# Substitutions in an antibody Fv against a bacterial RNase III domain protein

The binder covered a mostly helical surface of a bacterial RNase III domain-containing protein. This surface was rich in acidic side chains, interspersed with lysines and nonpolar patches. A prediction model supplied every structure and outcome described here, and none was measured.

Target sequence: MTKIQTNELPIRSYAYIGDAVYEVFVREKTIFLVTKPDKLHNITSSVVKAEFHTELLEKIQDFLNEEEKEIVRRARNLSVTTARRTNQTLHRLSTAFEALIGYLYLNDKNRLKALFEFIEPLIDEKII

Starting Fv: VH: EVQLQQSGPVLVKPGASVKISCKASGYKFIIFHMHWVRQSNGKSLEWIGRIRPRSGGTSYKHNFKDKASLTVDKSSSTAYMELHSLTSEDSAVYYCARTARFYWGQGTTLTVSS VL: QAVVTQESALTTSPGETVTLTCRSSTGAIRTVDAVNWVQEKPDHLFTGLIAGTTSRRPGVPARFSGSLIGDKAALTITGAQTEDEAIYFCALWYGGPAVFGGGTKLTVL

Co-folded model of the target and the binder:
Amino acid sequence: MTKIQTNELPIRSYAYIGDAVYEVFVREKTIFLVTKPDKLHNITSSVVKAEFHTELLEKIQDFLNEEEKEIVRRARNLSVTTARRTNQTLHRLSTAFEALIGYLYLNDKNRLKALFEFIEPLIDEKII
Amino acid sequence: EVQLQQSGPVLVKPGASVKISCKASGYKFIIFHMHWVRQSNGKSLEWIGRIRPRSGGTSYKHNFKDKASLTVDKSSSTAYMELHSLTSEDSAVYYCARTARFYWGQGTTLTVSS
Amino acid sequence: QAVVTQESALTTSPGETVTLTCRSSTGAIRTVDAVNWVQEKPDHLFTGLIAGTTSRRPGVPARFSGSLIGDKAALTITGAQTEDEAIYFCALWYGGPAVFGGGTKLTVL
């Protein structure tokens, strides 16, 4: 029974799990801010949407090490189809942010913790 | 209303250690980072470090890594900063401050005098 | 290591509009840099004014606003009042070391 190594997954697999990991991190914060489901969903959505992912990705560039920059670079360099360019660019940057989180979740949880602590104040300013 | 209440002024001799407290109220303590900042006689502000109360995870400015130790007591919603091996250069007003809307404590004056 | 630069002193008059600026040595300040502005009044009282570059803390008078102007962050006081005489610090404060400017002494004559 041969398992795929966690450092050999495709970028989209990292983004797949990273999306969930980031959402859990955000929800652990937002459940203490409001109790009404509609308000809770709206606040959470403001910091999990693709536009905010791209803002965070831009901010963390100098925080990242070379391995992490390579993950981001690979995700940003995925081929562009004929779809609308602006939506594709936003999706690629959001995918890159999620892929970084997924990669660290599977391969270096201490580094993921450091990344989350680095971006947490930016999330806090948005949800307050 | 968000409030950060710090412990009172401290006068100590060189070489001593002190522990400054910062009690938070008016919000869920574990949600937001607590930062520590000092203001020296020259009016400059120096960031010392921060703590994430939920996990206890800390980060320090490199020149404070051996000077300061940050902790929290989640049950009392209180952050602490212990300062070690004090010298007269550590005399300053020390503040706790919360991220998100930038709330500050009233300050704790530390005087290190021989 | 980043250096944050502010005007050392500015003078204005009651009713005038004054703008304090904050520049980073590492490049243009962007909204995601989460610039914070704090006011220090004479008895070592620090009051947060602006967080997240533009967000006014509840209870802060509407005459205070935060913005980006070119590569710099700005604190603008529209219709300055005598009680606005204070020292104003900006900080880049977003996840790691906060970096404070040297502060701007605002005099209102």

Numbering is sequential along each chain and follows no antibody scheme. Binder residues are labelled heavy or light, and all others belong to the target.

In the starting model, heavy CDR-H1 lay against target Lys29, Phe32, Glu120, Pro121 and Asp124. Arginines in heavy CDR-H2 reached Glu28, Glu117 and Glu120, while heavy CDR-H3 met Glu125 and Ile128. The light chain covered Glu55, Glu58 and Lys59. Each variant was built on the running best, initially this design, and compared with it.

## Heavy Phe32→Val/Arg98→Gln

Predicted affinity diminished sharply with heavy Phe32→Val/Arg98→Gln. Heavy Phe32 had packed against Asp124, whereas heavy Arg98 in CDR-H3 had only grazed Ile128. The variant could not be placed reliably on the target, so its contacts were unknown. Either the lost ring or the lost charge might have been responsible, and the pair was discarded.

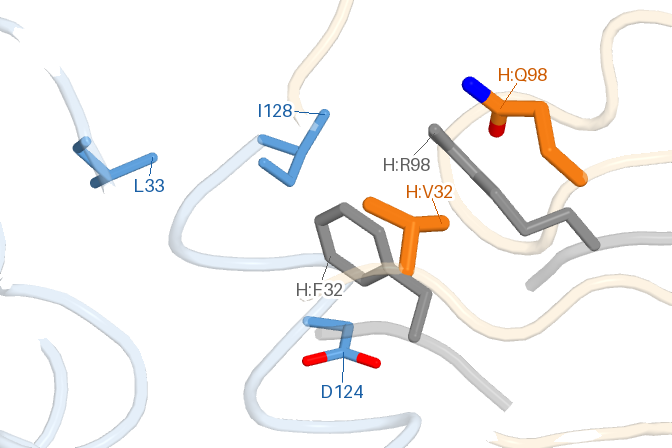
Heavy Phe32→Val/Arg98→Gln near Leu33, Asp124 and Ile128, with old side chains in gray, new ones in orange and target residues in blue. These views use one predicted model apiece and draw its polar contacts as dashes; the text counts only contacts that most of the models share.

## Heavy His33→Tyr/Thr99→Phe

For heavy His33→Tyr/Thr99→Phe, the model expected binding to hold. Tyrosine preserved the histidine's hydrogen bond and packing with Glu120 but lost Pro121. Heavy Phe99, like the threonine before it, hardly reached the target. Packing gained around Leu33 and Val34 may have offset losses at Glu117 and Glu55. The running best stood.

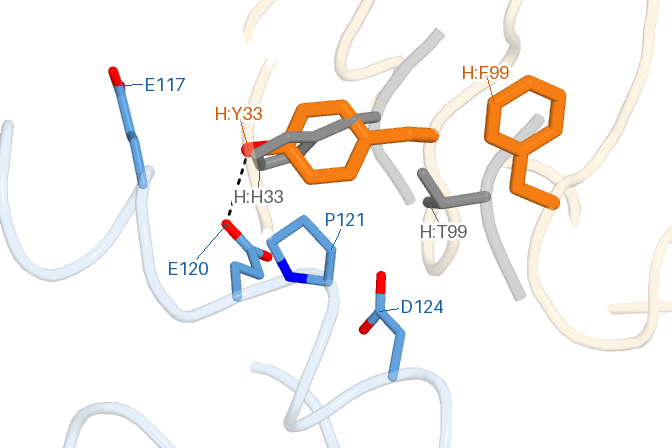
Heavy His33→Tyr/Thr99→Phe with target Glu117, Glu120, Pro121 and Asp124.

## Heavy Phe32→Val/Gly57→Lys

The predicted result of heavy Phe32→Val/Gly57→Lys was a loss in affinity. Valine merely brushed Asp124, where the ring had packed, and heavy Arg101 lost its packing on Ile128, although heavy Ile31 gained some. In CDR-H2, heavy Lys57 formed a salt bridge with Glu117, which glycine had scarcely touched. The new ion pair was not enough to rescue the variant, which was dropped.

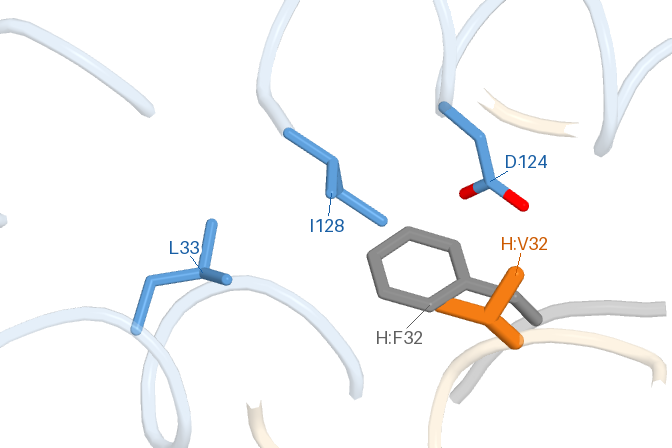
Heavy Phe32→Val beside target Leu33, Asp124 and Ile128.

## Heavy Ile31→Val/His33→Ser

Predicted affinity was retained with heavy Ile31→Val/His33→Ser. Heavy Val31 kept the backbone hydrogen bond to Lys29 and the packing on target Phe32, trading packing on Lys29 for Leu33. Serine gave up the histidine's hydrogen bond to Glu120 and its packing on Glu120 and Pro121. New contacts, including a backbone hydrogen bond between heavy Arg101 and Glu125, may have compensated. Neither substitution was kept.

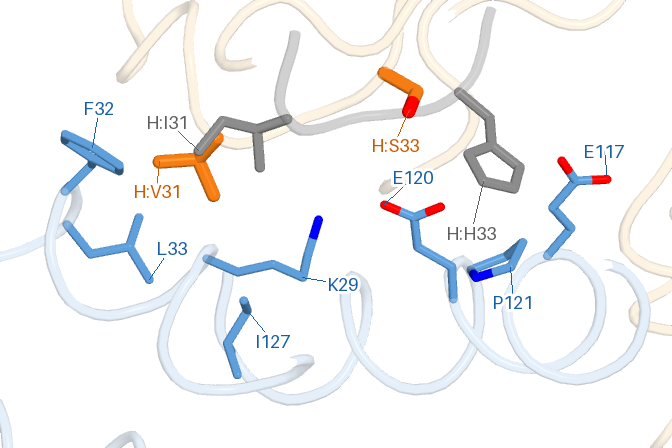
Heavy Ile31→Val/His33→Ser among target Lys29, Phe32, Leu33, Glu120 and Pro121.

## Heavy Arg54→Lys

The model expected little change in binding from heavy Arg54→Lys. Arginine had donated a hydrogen bond to the backbone of Glu28, and lysine instead formed a salt bridge with its side chain. The two interactions appeared to be of similar value, and arginine stayed.

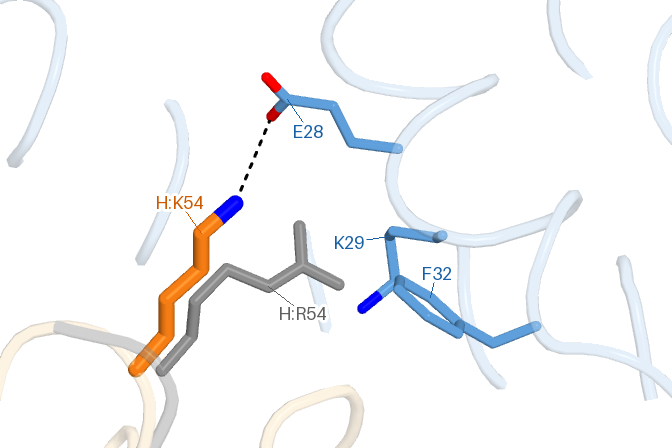
Heavy Arg54→Lys beside target Glu28, Lys29 and Phe32.

## Heavy Gly57→Ser

Heavy Gly57→Ser brought a predicted gain in affinity. Where glycine had made only a glancing contact, serine formed a hydrogen bond to Glu117. A hydroxyl suits a nearby carboxylate and adds little bulk, which plausibly explained the gain. Light Arg30 also came close to the like-charged Lys59, but the variant still became the running best.

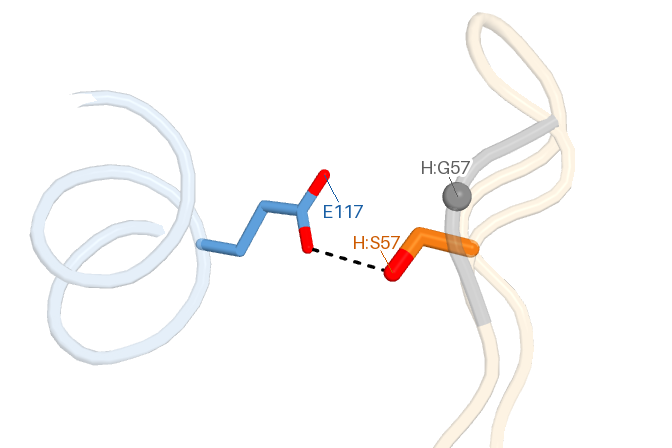
Heavy Gly57→Ser next to target Glu117.

## Heavy Ala100→Leu

Predicted affinity fell steeply with heavy Ala100→Leu. This CDR-H3 alanine had packed against Asp124 and Ile128 while its backbone formed a hydrogen bond to Glu125. The variant yielded no dependable model of the complex. Leucine was presumably too large for a position held so close to the target, and alanine was retained.

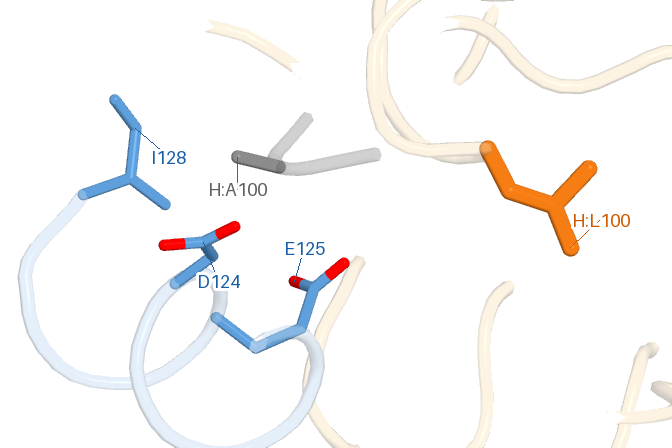
Heavy Ala100→Leu laid onto the earlier design's pose, with target Asp124, Glu125 and Ile128.

## Heavy Phe32→Gly

For heavy Phe32→Gly, binding was expected to fall greatly. In the running best, the ring packed against Leu33, Asp124 and Ile128, linking separate stretches of the target. Without it, no convincing bound arrangement emerged. This single substitution agreed with both valine-containing variants in suggesting that the site needed a large side chain, and it was rejected.

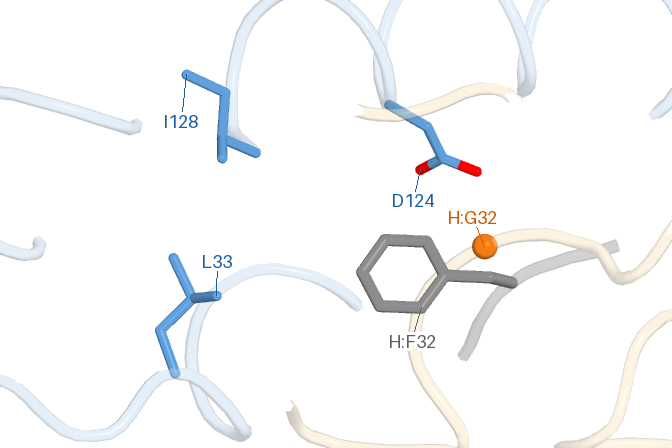
Heavy Phe32→Gly with target Leu33, Asp124 and Ile128.

## Heavy Thr99→Ile

Heavy Thr99→Ile was predicted to cost affinity. Neither side chain made much contact with the target, but the neighbouring heavy Ala100 lost its backbone hydrogen bond to Glu125, and light Ala34 lost its packing there. The effect therefore seemed indirect, perhaps a shift in CDR-H3. Size alone was an unlikely cause, since phenylalanine had been tolerated here alongside heavy Tyr33. Threonine stayed.

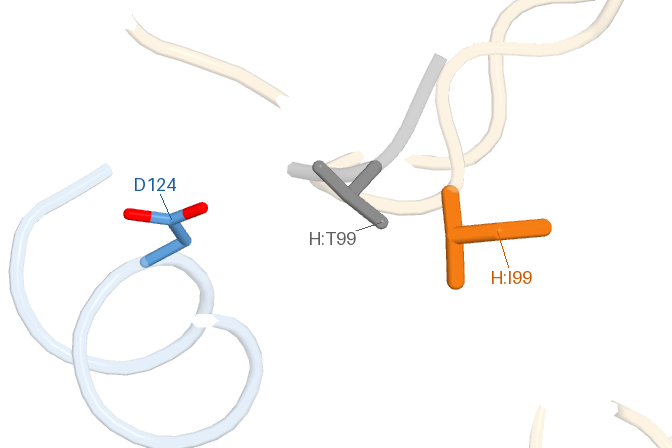
Heavy Thr99→Ile near target Asp124.

## Heavy Arg52→Ser

Predicted affinity diminished with heavy Arg52→Ser. The long CDR-H2 arginine had packed along Glu117 and formed a salt bridge with Glu120. Serine only skimmed Glu117, and apparently lacked both the reach and the charge for this acidic patch. It was not adopted.

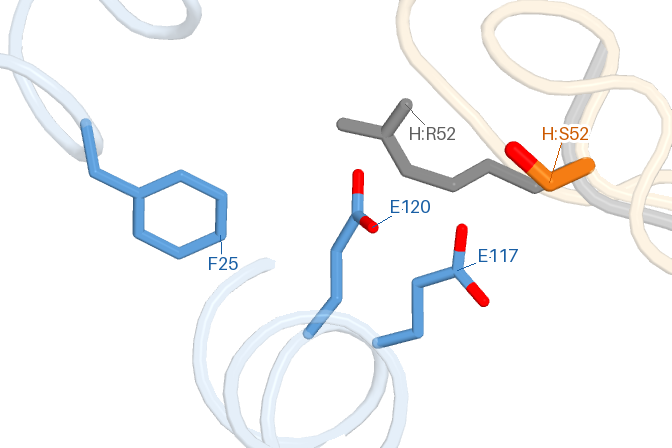
Heavy Arg52→Ser with target Phe25, Glu117 and Glu120.

## Heavy Ile31→Asn/Ser57→Lys

For heavy Ile31→Asn/Ser57→Lys, the model expected a large drop in binding. Heavy Ile31 had packed on target Phe32 and made a backbone hydrogen bond to Lys29, while heavy Ser57 had bonded to Glu117. No trustworthy complex was obtained. A polar amide may have been a poor partner for the aromatic ring, but its effect could not be separated from that of the lysine. Both were discarded.

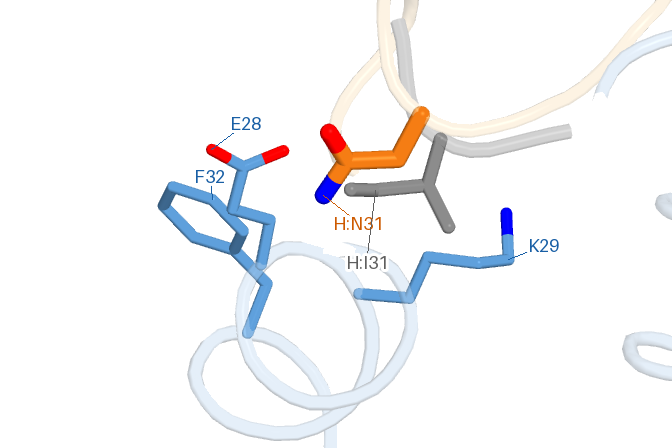
Heavy Ile31→Asn laid onto the earlier design's pose, with target Glu28, Lys29 and Phe32.

## Heavy Ser57→Gln/light Gly95→Asn

Heavy Ser57→Gln/light Gly95→Asn was predicted to weaken binding. Glutamine did not reproduce the serine's hydrogen bond to Glu117. In CDR-L3, asparagine packed on Pro121, whereas glycine had only brushed Lys59 and Phe118. Heavy CDR-H1 contacts also shifted, and heavy His33 lost its hydrogen bond and packing with Glu120. The lost bonds may have outweighed the added packing, and the pair was set aside.

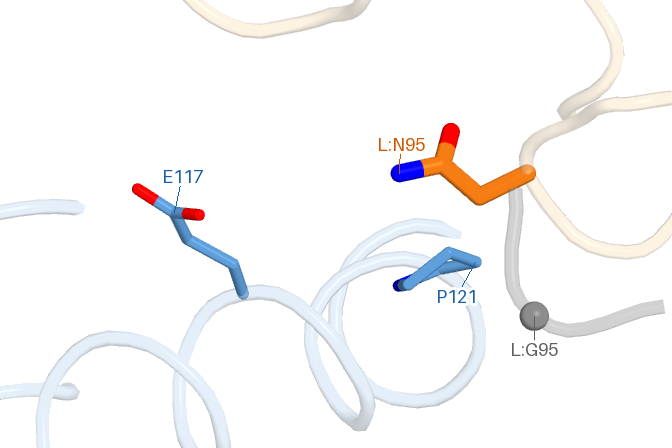
Light Gly95→Asn, with the old binder laid onto the new pose, near target Glu117 and Pro121.

## Light Val32→Ile

Predicted affinity was essentially unchanged by light Val32→Ile. This CDR-L1 valine had packed on Glu55, and isoleucine additionally reached Phe52, Leu56 and Lys59. The contacts did not explain why broader packing brought no benefit. Valine remained.

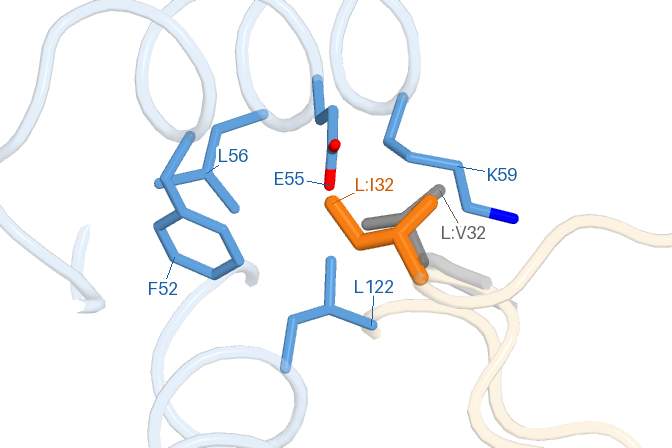
Light Val32→Ile among target Phe52, Glu55, Leu56, Lys59 and Leu122.

## Heavy Lys28→His/light Ala34→Leu

For heavy Lys28→His/light Ala34→Leu, the model expected binding to rise. Histidine packed on target Phe32, as lysine had. Light Leu34 extended the alanine's contact with Glu125 to Pro121 and Leu122, nonpolar partners well suited to leucine. This offered a plausible explanation, although neither substitution was tested alone. The pair became the running best despite some lost contacts, including the hydrogen bond from heavy Ser57 to Glu117.

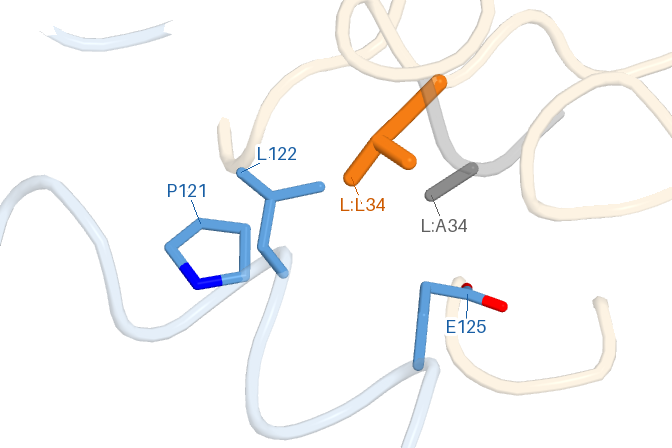
Light Ala34→Leu against target Pro121, Leu122 and Glu125.

## Light Ala98→Ile

Light Ala98→Ile gave a predicted increase in affinity. Neither side chain at this CDR-L3 position had a stable contact with the target. Elsewhere, heavy Ser57 regained its hydrogen bond to Glu117, heavy His33 its packing on Pro121, and heavy Ala100 its packing on Asp124. Light Tyr94 lost contacts with Lys59 and Phe118, and heavy Phe32 with Ile127. Isoleucine may have adjusted how the loops sat, but the contacts did not establish a cause. It was carried forward.

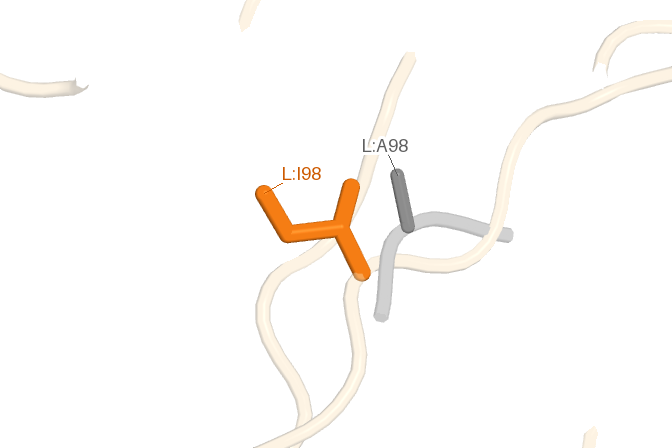
Light Ala98→Ile, with no target residue close enough to be drawn.

## The resulting design

The best design combined heavy Lys28→His/Gly57→Ser with light Ala34→Leu/Ala98→Ile. Its interface was modelled with confidence, and it was predicted to bind far better than the starting Fv.

Final Fv: VH: EVQLQQSGPVLVKPGASVKISCKASGYHFIIFHMHWVRQSNGKSLEWIGRIRPRSGSTSYKHNFKDKASLTVDKSSSTAYMELHSLTSEDSAVYYCARTARFYWGQGTTLTVSS VL: QAVVTQESALTTSPGETVTLTCRSSTGAIRTVDLVNWVQEKPDHLFTGLIAGTTSRRPGVPARFSGSLIGDKAALTITGAQTEDEAIYFCALWYGGPIVFGGGTKLTVL

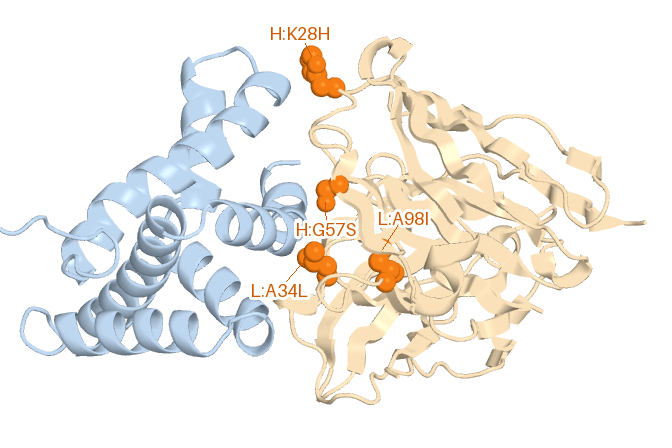
The final complex, with the target in pale blue, the binder in pale orange and side chains that differ from the start as orange spheres.

## What the predictions favored

The predictions favored side chains matched to the available space. Heavy position 32 called for a large ring against Leu33, Asp124 and Ile128, while heavy position 100 called for a small residue with its backbone bonded to Glu125. Nonpolar isoleucine or valine suited heavy position 31, against target Phe32.

At the acidic patch, the model preferred a long, positive side chain at heavy position 52 for Glu120 and a small hydrogen-bond donor at heavy position 57 for Glu117. Heavy position 54 accepted either arginine or lysine beside Glu28, and heavy position 33 tolerated change in paired substitutions.

On the light chain, Leu34, introduced together with heavy His28, covered target Pro121 and Leu122, and isoleucine was favored at position 98 outside the contact surface. Light Arg30 and Asp33 formed salt bridges with Glu58 and Lys59, and light Trp93 packed on Lys59, Phe118, Pro121 and Leu122, though these three binder residues were never varied.

The predictions argued against shrinking heavy Phe32 or Arg52, enlarging heavy Ala100, and placing isoleucine at heavy position 99. Variants with lysine or glutamine at heavy position 57 also fared poorly, though always in company with another substitution. An added salt bridge or broader packing did not by itself ensure better predicted binding.